The target is the cell fate regulator YlbF (YheA/YmcA/DUF963 family) from Acidaminobacter, possibly a single domain of it.

Target sequence: MNVYDAANTLAHAIKNSEEYKNYKHMETAIKTHEPVKKMIDDFHAKQFELQKKQLSGETPSEFEMKQLQKLAETASVDPLARDFLTAEMRFSLMMQDVSKILSDVMEVEKLQ

Starting nanobody binder, numbered sequentially along the chain: QVQLVESGGGLVQAGDSLRVSCAGSGFFFAFVILGWFRQAPGKEREFVASISSGGSTDYADSVRGRFTISRDNAESMMYLQMNSLKPEDTAVYYCAAEFETSSSGKLTGNIDYWGQGTQVTVSS

In silico complex, binder last:
Amino acid sequence: MNVYDAANTLAHAIKNSEEYKNYKHMETAIKTHEPVKKMIDDFHAKQFELQKKQLSGETPSEFEMKQLQKLAETASVDPLARDFLTAEMRFSLMMQDVSKILSDVMEVEKLQ
Amino acid sequence: QVQLVESGGGLVQAGDSLRVSCAGSGFFFAFVILGWFRQAPGKEREFVASISSGGSTDYADSVRGRFTISRDNAESMMYLQMNSLKPEDTAVYYCAAEFETSSSGKLTGNIDYWGQGTQVTVSS
Repeated sequence: MNVYDAANTLAHAIKNSEEYKNYKHMETAIKTHEPVKKMIDDFHAKQFELQKKQLSGETPSEFEMKQLQKLAETASVDPLARDFLTAEMRFSLMMQDVSKILSDVMEVEKLQ
Repeated sequence: QVQLVESGGGLVQAGDSLRVSCAGSGFFFAFVILGWFRQAPGKEREFVASISSGGSTDYADSVRGRFTISRDNAESMMYLQMNSLKPEDTAVYYCAAEFETSSSGKLTGNIDYWGQGTQVTVSS
């Protein structure tokens, strides 16, 4: 199998994974639920804020990480928000594992 | 790089209490069912206790009434308070996490992440 065939096979496997399917299902499920969407957007805004710090070379403080965990807990009270964020986290963790496999051969890991 | 790290194991006497802890990183506790399993020498790993993201608990019959599972999602910590310990509680205790993908709140057995284990030894 050449590299390009392997890459297409990986993309197909991702699209057929339980993780991807659940994430896409939940993405559709929340579209019309504005209060749930707001809770998710608030969580994502904080998550994005901390990601920007990490990309700039800063380490989020213990307090900032606890605030993000608290936002996750608050959102999880709503079953629809919880189910979406759980599906998103599960998909994101799978993609992190895939990215780690690829980064081992690319030597670009040092730039992150 | 999801990690689960147990601590608090040790040697105690029968009838004593001991609290073991599990620290998590790389994921959000709020989105998982957490559990404790144990494995005695020469035996299969067995379920001890679980706690859903919403706080619902479940216990093996052999520990019900003696052990209490709890979680602190903001601190990414899970605990097992073990009271009235018996020699048959001697085992390596493992922290476990499973993504909560159903409304049951119970572990299905498809554990997504395991810790390394902490030894608990109860002498008579």

All structures and binding effects here are model predictions, so experiments might tell a different story.

What does Y113N do to the binder's CDR3 loop, where Tyr113 only grazes the target's Leu93?

Prediction: The complex is strongly destabilized, and the starting design remains the running best. The model can no longer place the binder reliably. So light a contact hardly explains this, but the ring may support the binder's own loops in a way that a small amide cannot.

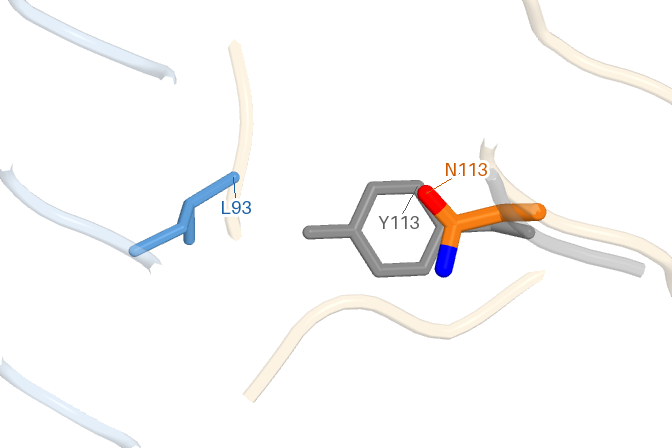
Y113N beside the target's Leu93, with the old side chain in gray, the new one in orange and target residues in blue. Each close-up shows one of several predicted models, with close polar atoms joined by dashes; the text counts only contacts that most of the models share.

What happens with E100D, which shortens a CDR3 glutamate that brushes the target's Thr86?

Prediction: This design binds more tightly and becomes the running best, so E100D is carried forward. Asp100 keeps the negative charge and the same faint contact with Thr86. The contacts do not account for the gain, though a shorter side chain might suit the loop's shape.

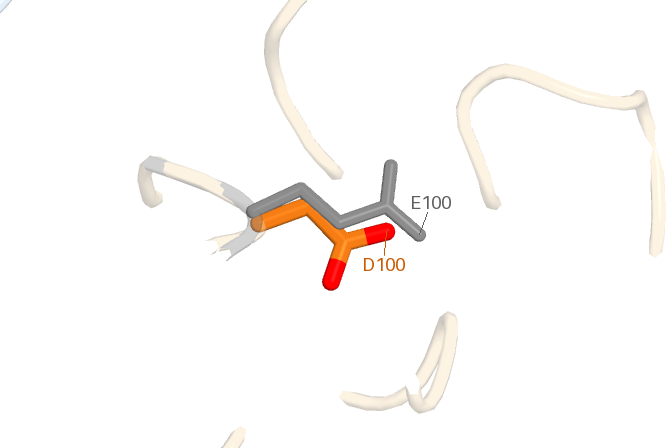
E100D, with no target residue near enough to be drawn.

In CDR1, Phe27 lightly touches the target's Gln69, Met89 and Leu93. How does F27M fare?

Prediction: Binding is essentially unchanged, and the running best keeps Phe27. Methionine still skims Gln69 and Met89 but no longer reaches Leu93. A flexible nonpolar chain can apparently stand in for the ring here.

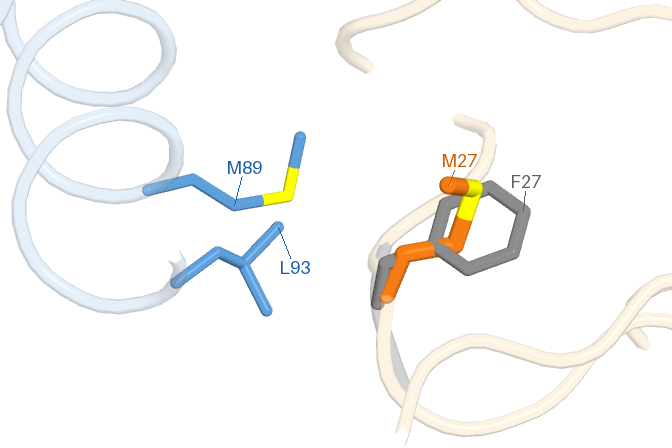
F27M with the target's Met89 and Leu93.

What if F27K puts a positive charge in place of that same ring, near the target's Gln69, Met89 and Leu93?

Prediction: The design binds far more weakly and is set aside, with no dependable docking arrangement. Lysine is long and flexible like methionine, so the likely trouble is its charged tip, which is costly to shield from water among nonpolar neighbours.

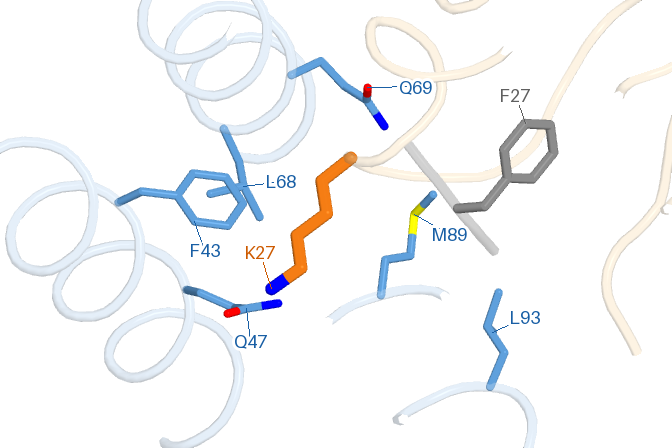
F27K laid onto the earlier design's pose, with the target's Phe43, Gln47, Leu68, Gln69, Met89 and Leu93.

The binder's Phe31, also in CDR1, rests against the target's Ala72, Ser76, Leu85, Thr86 and Met89. What comes of adding a hydroxyl with F31Y?

Prediction: The edit greatly destabilizes the complex, so Phe31 stays. The model finds no convincing way to seat the binder. This largely nonpolar site probably lacks room for a longer side chain with a polar end.

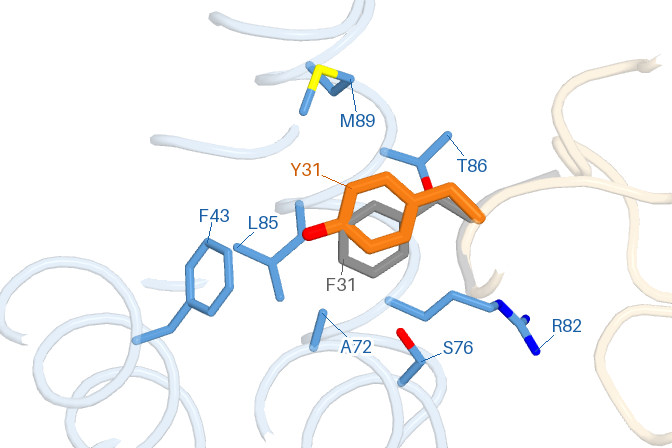
F31Y among the target's Phe43, Ala72, Ser76, Arg82, Leu85, Thr86 and Met89.

How does Y113R change things in CDR3, where the tyrosine just reaches the target's Leu93?

Prediction: Binding is weaker, and the running best stands. Arg113 lies against Leu93 and forms a salt bridge with the target's Asp97. Elsewhere, however, the binder's Phe31 loses the target's Thr86, and its Glu75 no longer nestles against the target's Lys66. The new charge pair seems not to repay that shift, and, as with asparagine, the missing ring may matter.

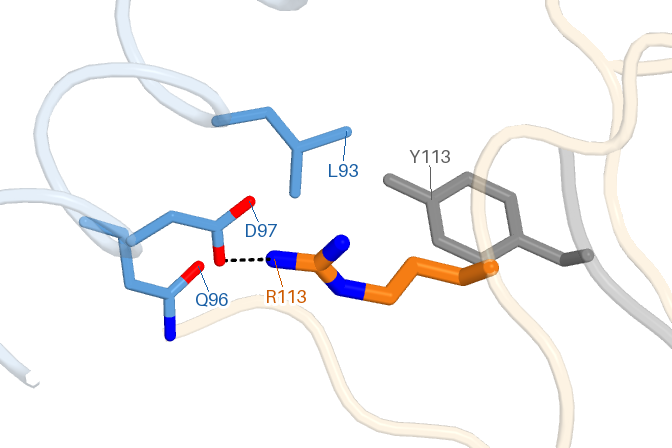
Y113R with the target's Leu93, Gln96 and Asp97.

What is the effect of F27Q, an uncharged amide replacing the CDR1 ring that skims the target's Gln69, Met89 and Leu93?

Prediction: Stability falls sharply and the edit is dropped. The binder's placement becomes uncertain. Glutamine is close to methionine in size, which suggests that polarity, even without charge, is what this position resists.

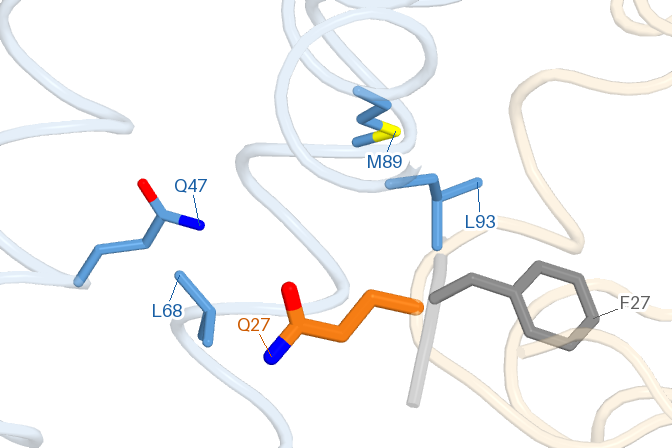
F27Q with the target's Gln47, Leu68, Met89 and Leu93.

And F27Y, which adds a hydroxyl to the binder's ring at the edge of the target's Gln69, Met89 and Leu93?

Prediction: This design binds much more weakly, leaving Phe27 in place. Tyr27 settles against the target's Phe43, Leu68, Gln69 and Met89 and hydrogen-bonds to its Gln47. Meanwhile the binder's Phe28 loses Phe43, Leu68 and Gln69. The tyrosine appears to take over its neighbour's site, so its new contacts come at the expense of established ones.

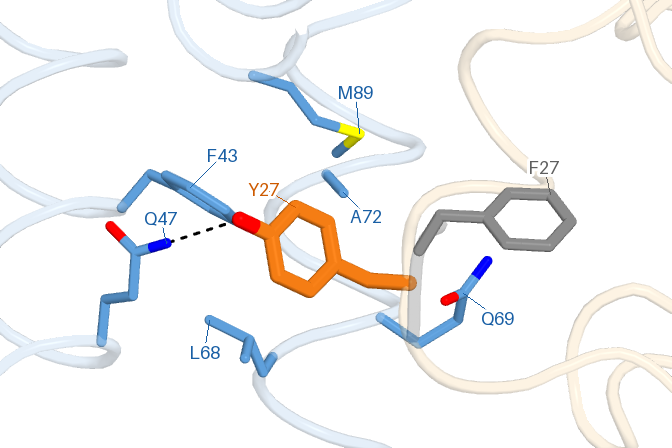
F27Y with the target's Phe43, Gln47, Leu68, Gln69, Ala72 and Met89, the old binder laid onto the new pose.

Phe28 of CDR1 sits against the target's Phe43, Leu68, Gln69, Ala72 and Met89. What follows from F28P?

Prediction: A large destabilization follows, and the edit is not kept. No trustworthy bound arrangement emerges. Proline removes the aromatic ring and restricts the backbone, and either change could keep the loop from filling this hydrophobic patch.

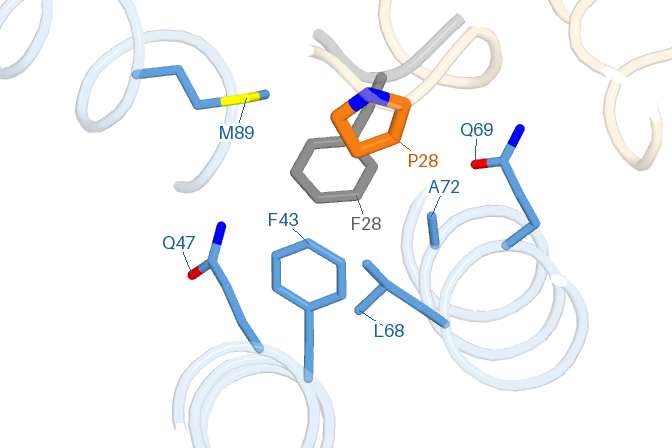
F28P with the target's Phe43, Gln47, Leu68, Gln69, Ala72 and Met89.

What does F31M do where the binder's ring meets the target's Ala72, Ser76, Leu85, Thr86 and Met89?

Prediction: The design binds far more weakly, and the running best is unchanged. The model cannot settle on how the proteins meet. Since methionine is also nonpolar, hydrophobicity alone seems insufficient here, and its flexible, unbranched chain may be the wrong shape.

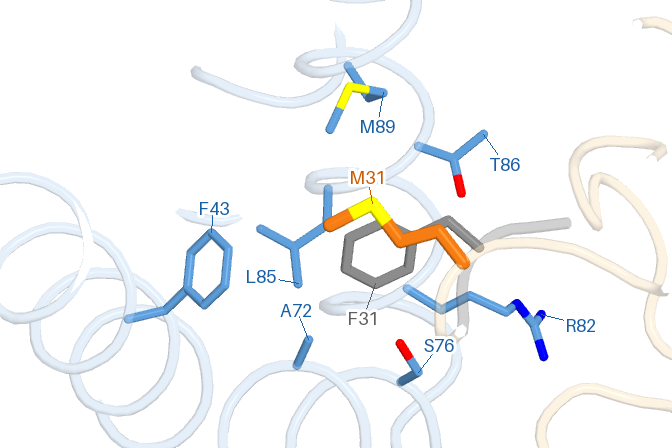
F31M with the target's Phe43, Ala72, Ser76, Arg82, Leu85, Thr86 and Met89.

How does the complex respond to F28Q, at the CDR1 position that contacts the target's Phe43, Leu68, Gln69, Ala72 and Met89?

Prediction: It is much less stable, so Phe28 is retained. Gln28 holds on to Met89 alone. The binder's Glu75 and Thr101 also lose their close fit against the target's Lys66 and Arg90, respectively. These distant losses suggest that the ring anchors the whole binder.

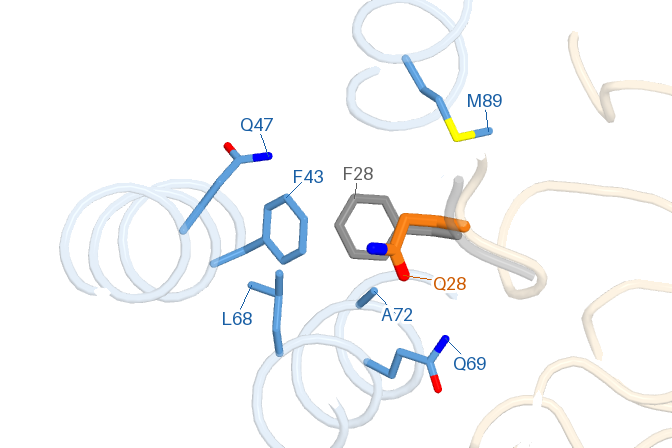
F28Q with the target's Phe43, Gln47, Leu68, Gln69, Ala72 and Met89.

Ser103 in CDR3 makes a hydrogen bond with the target's Asp83. What happens when S103G removes its side chain?

Prediction: The design binds about as tightly as the running best, which keeps its serine. Gly103 has no consistent contact with the target. The hydrogen bond probably adds little, as is common where water can take a partner's place.

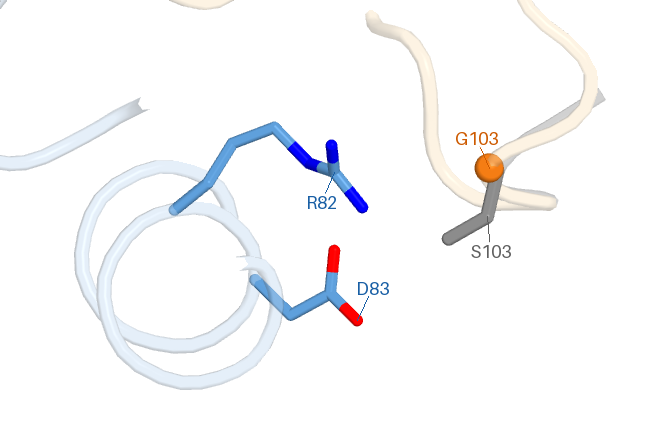
S103G near the target's Arg82 and Asp83.

What about F31L, a branched aliphatic replacement for the CDR1 ring lying on the target's Ala72, Ser76, Leu85, Thr86 and Met89?

Prediction: The edit stabilizes the complex, making E100D + F31L the running best. Leu31 keeps only Leu85 and Met89, and the binder's Ala30 loses the target's Ala72. In exchange, the backbone of the binder's Phe29 hydrogen-bonds to the target's Gln69, and its framework Asn73 to the target's Glu73. Shorter than tyrosine and more compact than methionine, leucine may let the loop settle while still covering the nonpolar surface.

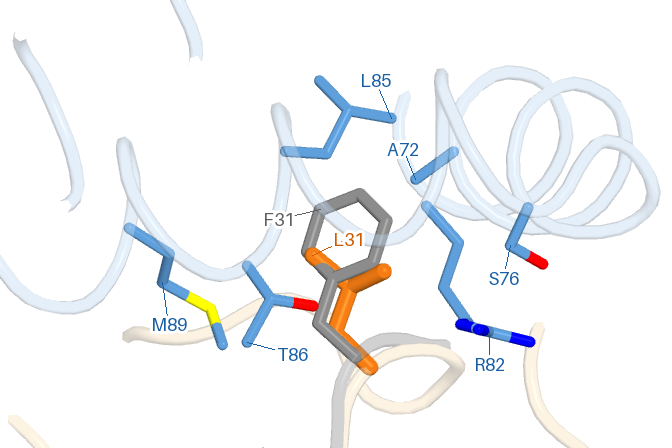
F31L with the target's Ala72, Ser76, Arg82, Leu85, Thr86 and Met89.

Next door in CDR1, Ala30 leans on the target's Glu73. What results from trimming it with A30G?

Prediction: Binding becomes far weaker, so the alanine stays. Gly30 makes a backbone hydrogen bond to the target's Ser76, but the binder's Leu31 loses the target's Met89, and its Glu75 loses its snug contact with the target's Lys66. Glycine's extra freedom may let the loop slip out of position.

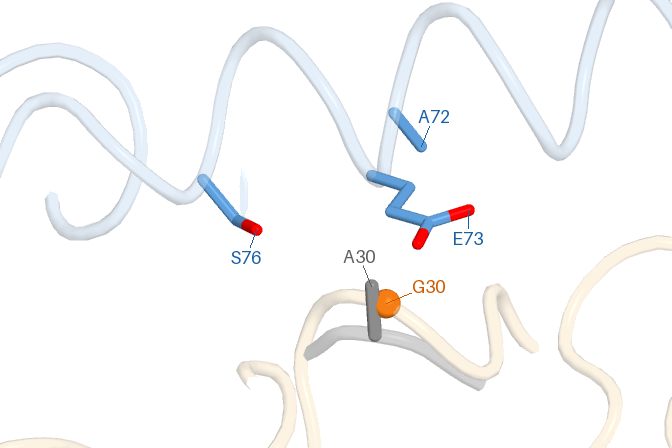
A30G with the target's Ala72, Glu73 and Ser76.

Val32 in CDR1 has only a glancing contact with the target's Met89. How does V32T, which swaps a methyl for a hydroxyl, turn out?

Prediction: The complex is severely destabilized and the edit is discarded. The binder has no well-defined position on the target. The slight original contact does not explain this, but with the shape nearly preserved, added polarity may disturb the binder's own packing.

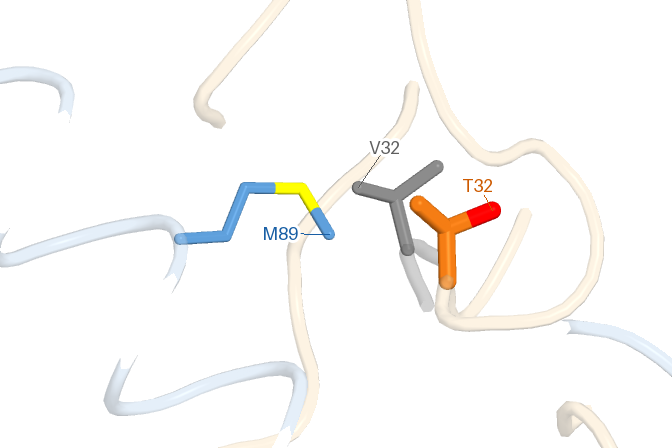
V32T beside the target's Met89.

In the running best, the binder's Phe28 contacts the target's Phe43, Leu68, Ala72 and Met89. What does F28Y bring?

Prediction: Stability is about the same, and Phe28 remains. Tyr28 preserves those contacts and adds a hydrogen bond to the target's Gln47. Set beside proline and glutamine, this suggests that the aromatic ring is what counts, with the new bond perhaps just offsetting the cost of taking the hydroxyl out of water.

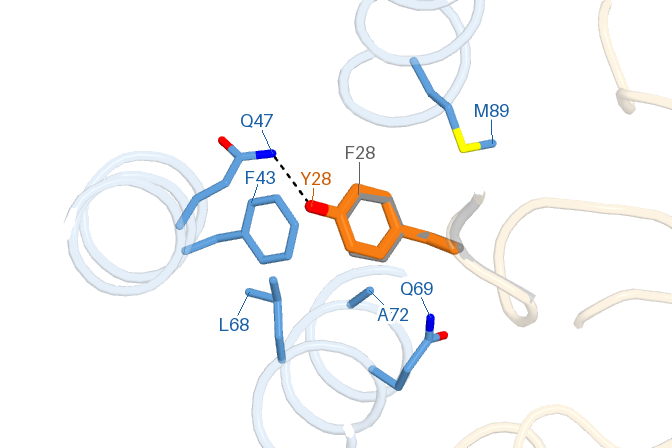
F28Y with the target's Phe43, Gln47, Leu68, Gln69, Ala72 and Met89.

Gly26 of CDR1 lies just within reach of the target's Leu93. What does G26D do?

Prediction: This design binds more weakly and is not carried forward. Asp26 has the same marginal contact with Leu93, so the contacts offer no explanation. The loop may need glycine's backbone freedom, or the charge may be unwelcome.

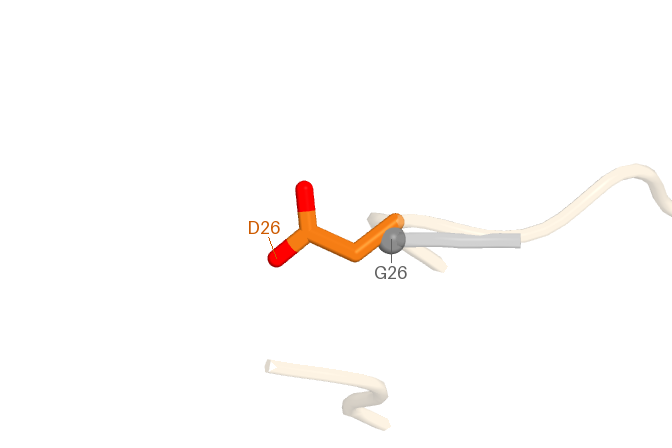
G26D, with no target residue close enough to appear.

The best design overall is E100D + F31L. It is predicted to bind far more tightly than the starting design, with moderate confidence in the modelled interface.

Final sequence: QVQLVESGGGLVQAGDSLRVSCAGSGFFFALVILGWFRQAPGKEREFVASISSGGSTDYADSVRGRFTISRDNAESMMYLQMNSLKPEDTAVYYCAAEFDTSSSGKLTGNIDYWGQGTQVTVSS

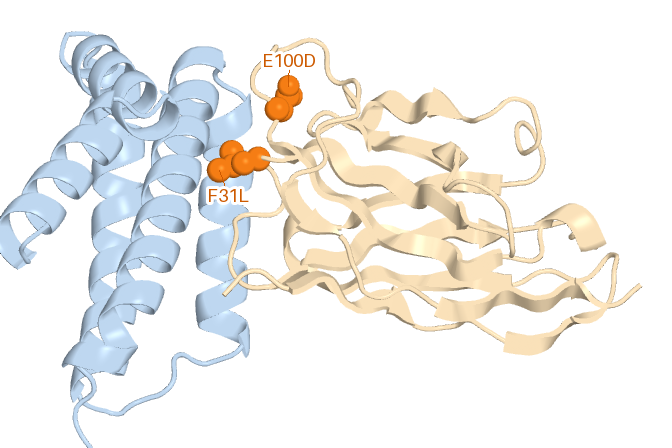
The whole final complex, with the target in pale blue, the binder in pale orange and the side chains changed by E100D + F31L as orange spheres.

For this target, the predictions favor nonpolar side chains of suitable shape on the helical surface around its Met89. The binder needs an aromatic ring at position 28, phenylalanine or tyrosine, against the target's Phe43, Leu68, Ala72 and Met89. Leucine is preferred at 31, against the target's Leu85 and Met89, and phenylalanine or methionine at 27. Ala30, Val32, Gly26 and Tyr113 are best retained, and aspartate is favored over glutamate at 100.

Other modelled contacts complete the interface, though their side chains were not varied. The binder's Phe99 covers the target's Met89, Arg90 and Leu93, with Val2 on Leu93 and Thr101 on Arg90. The CDR1 backbone hydrogen-bonds to the target's Gln69, while the binder's Asn73 and Glu75 pair with the target's Glu73 and Lys66.

The predictions argue against polar or charged groups at binder positions 27 and 32, proline or glutamine at 28, glycine at 30, and tyrosine or methionine at 31. They also discourage gaining a hydrogen bond or salt bridge at the cost of existing hydrophobic contacts.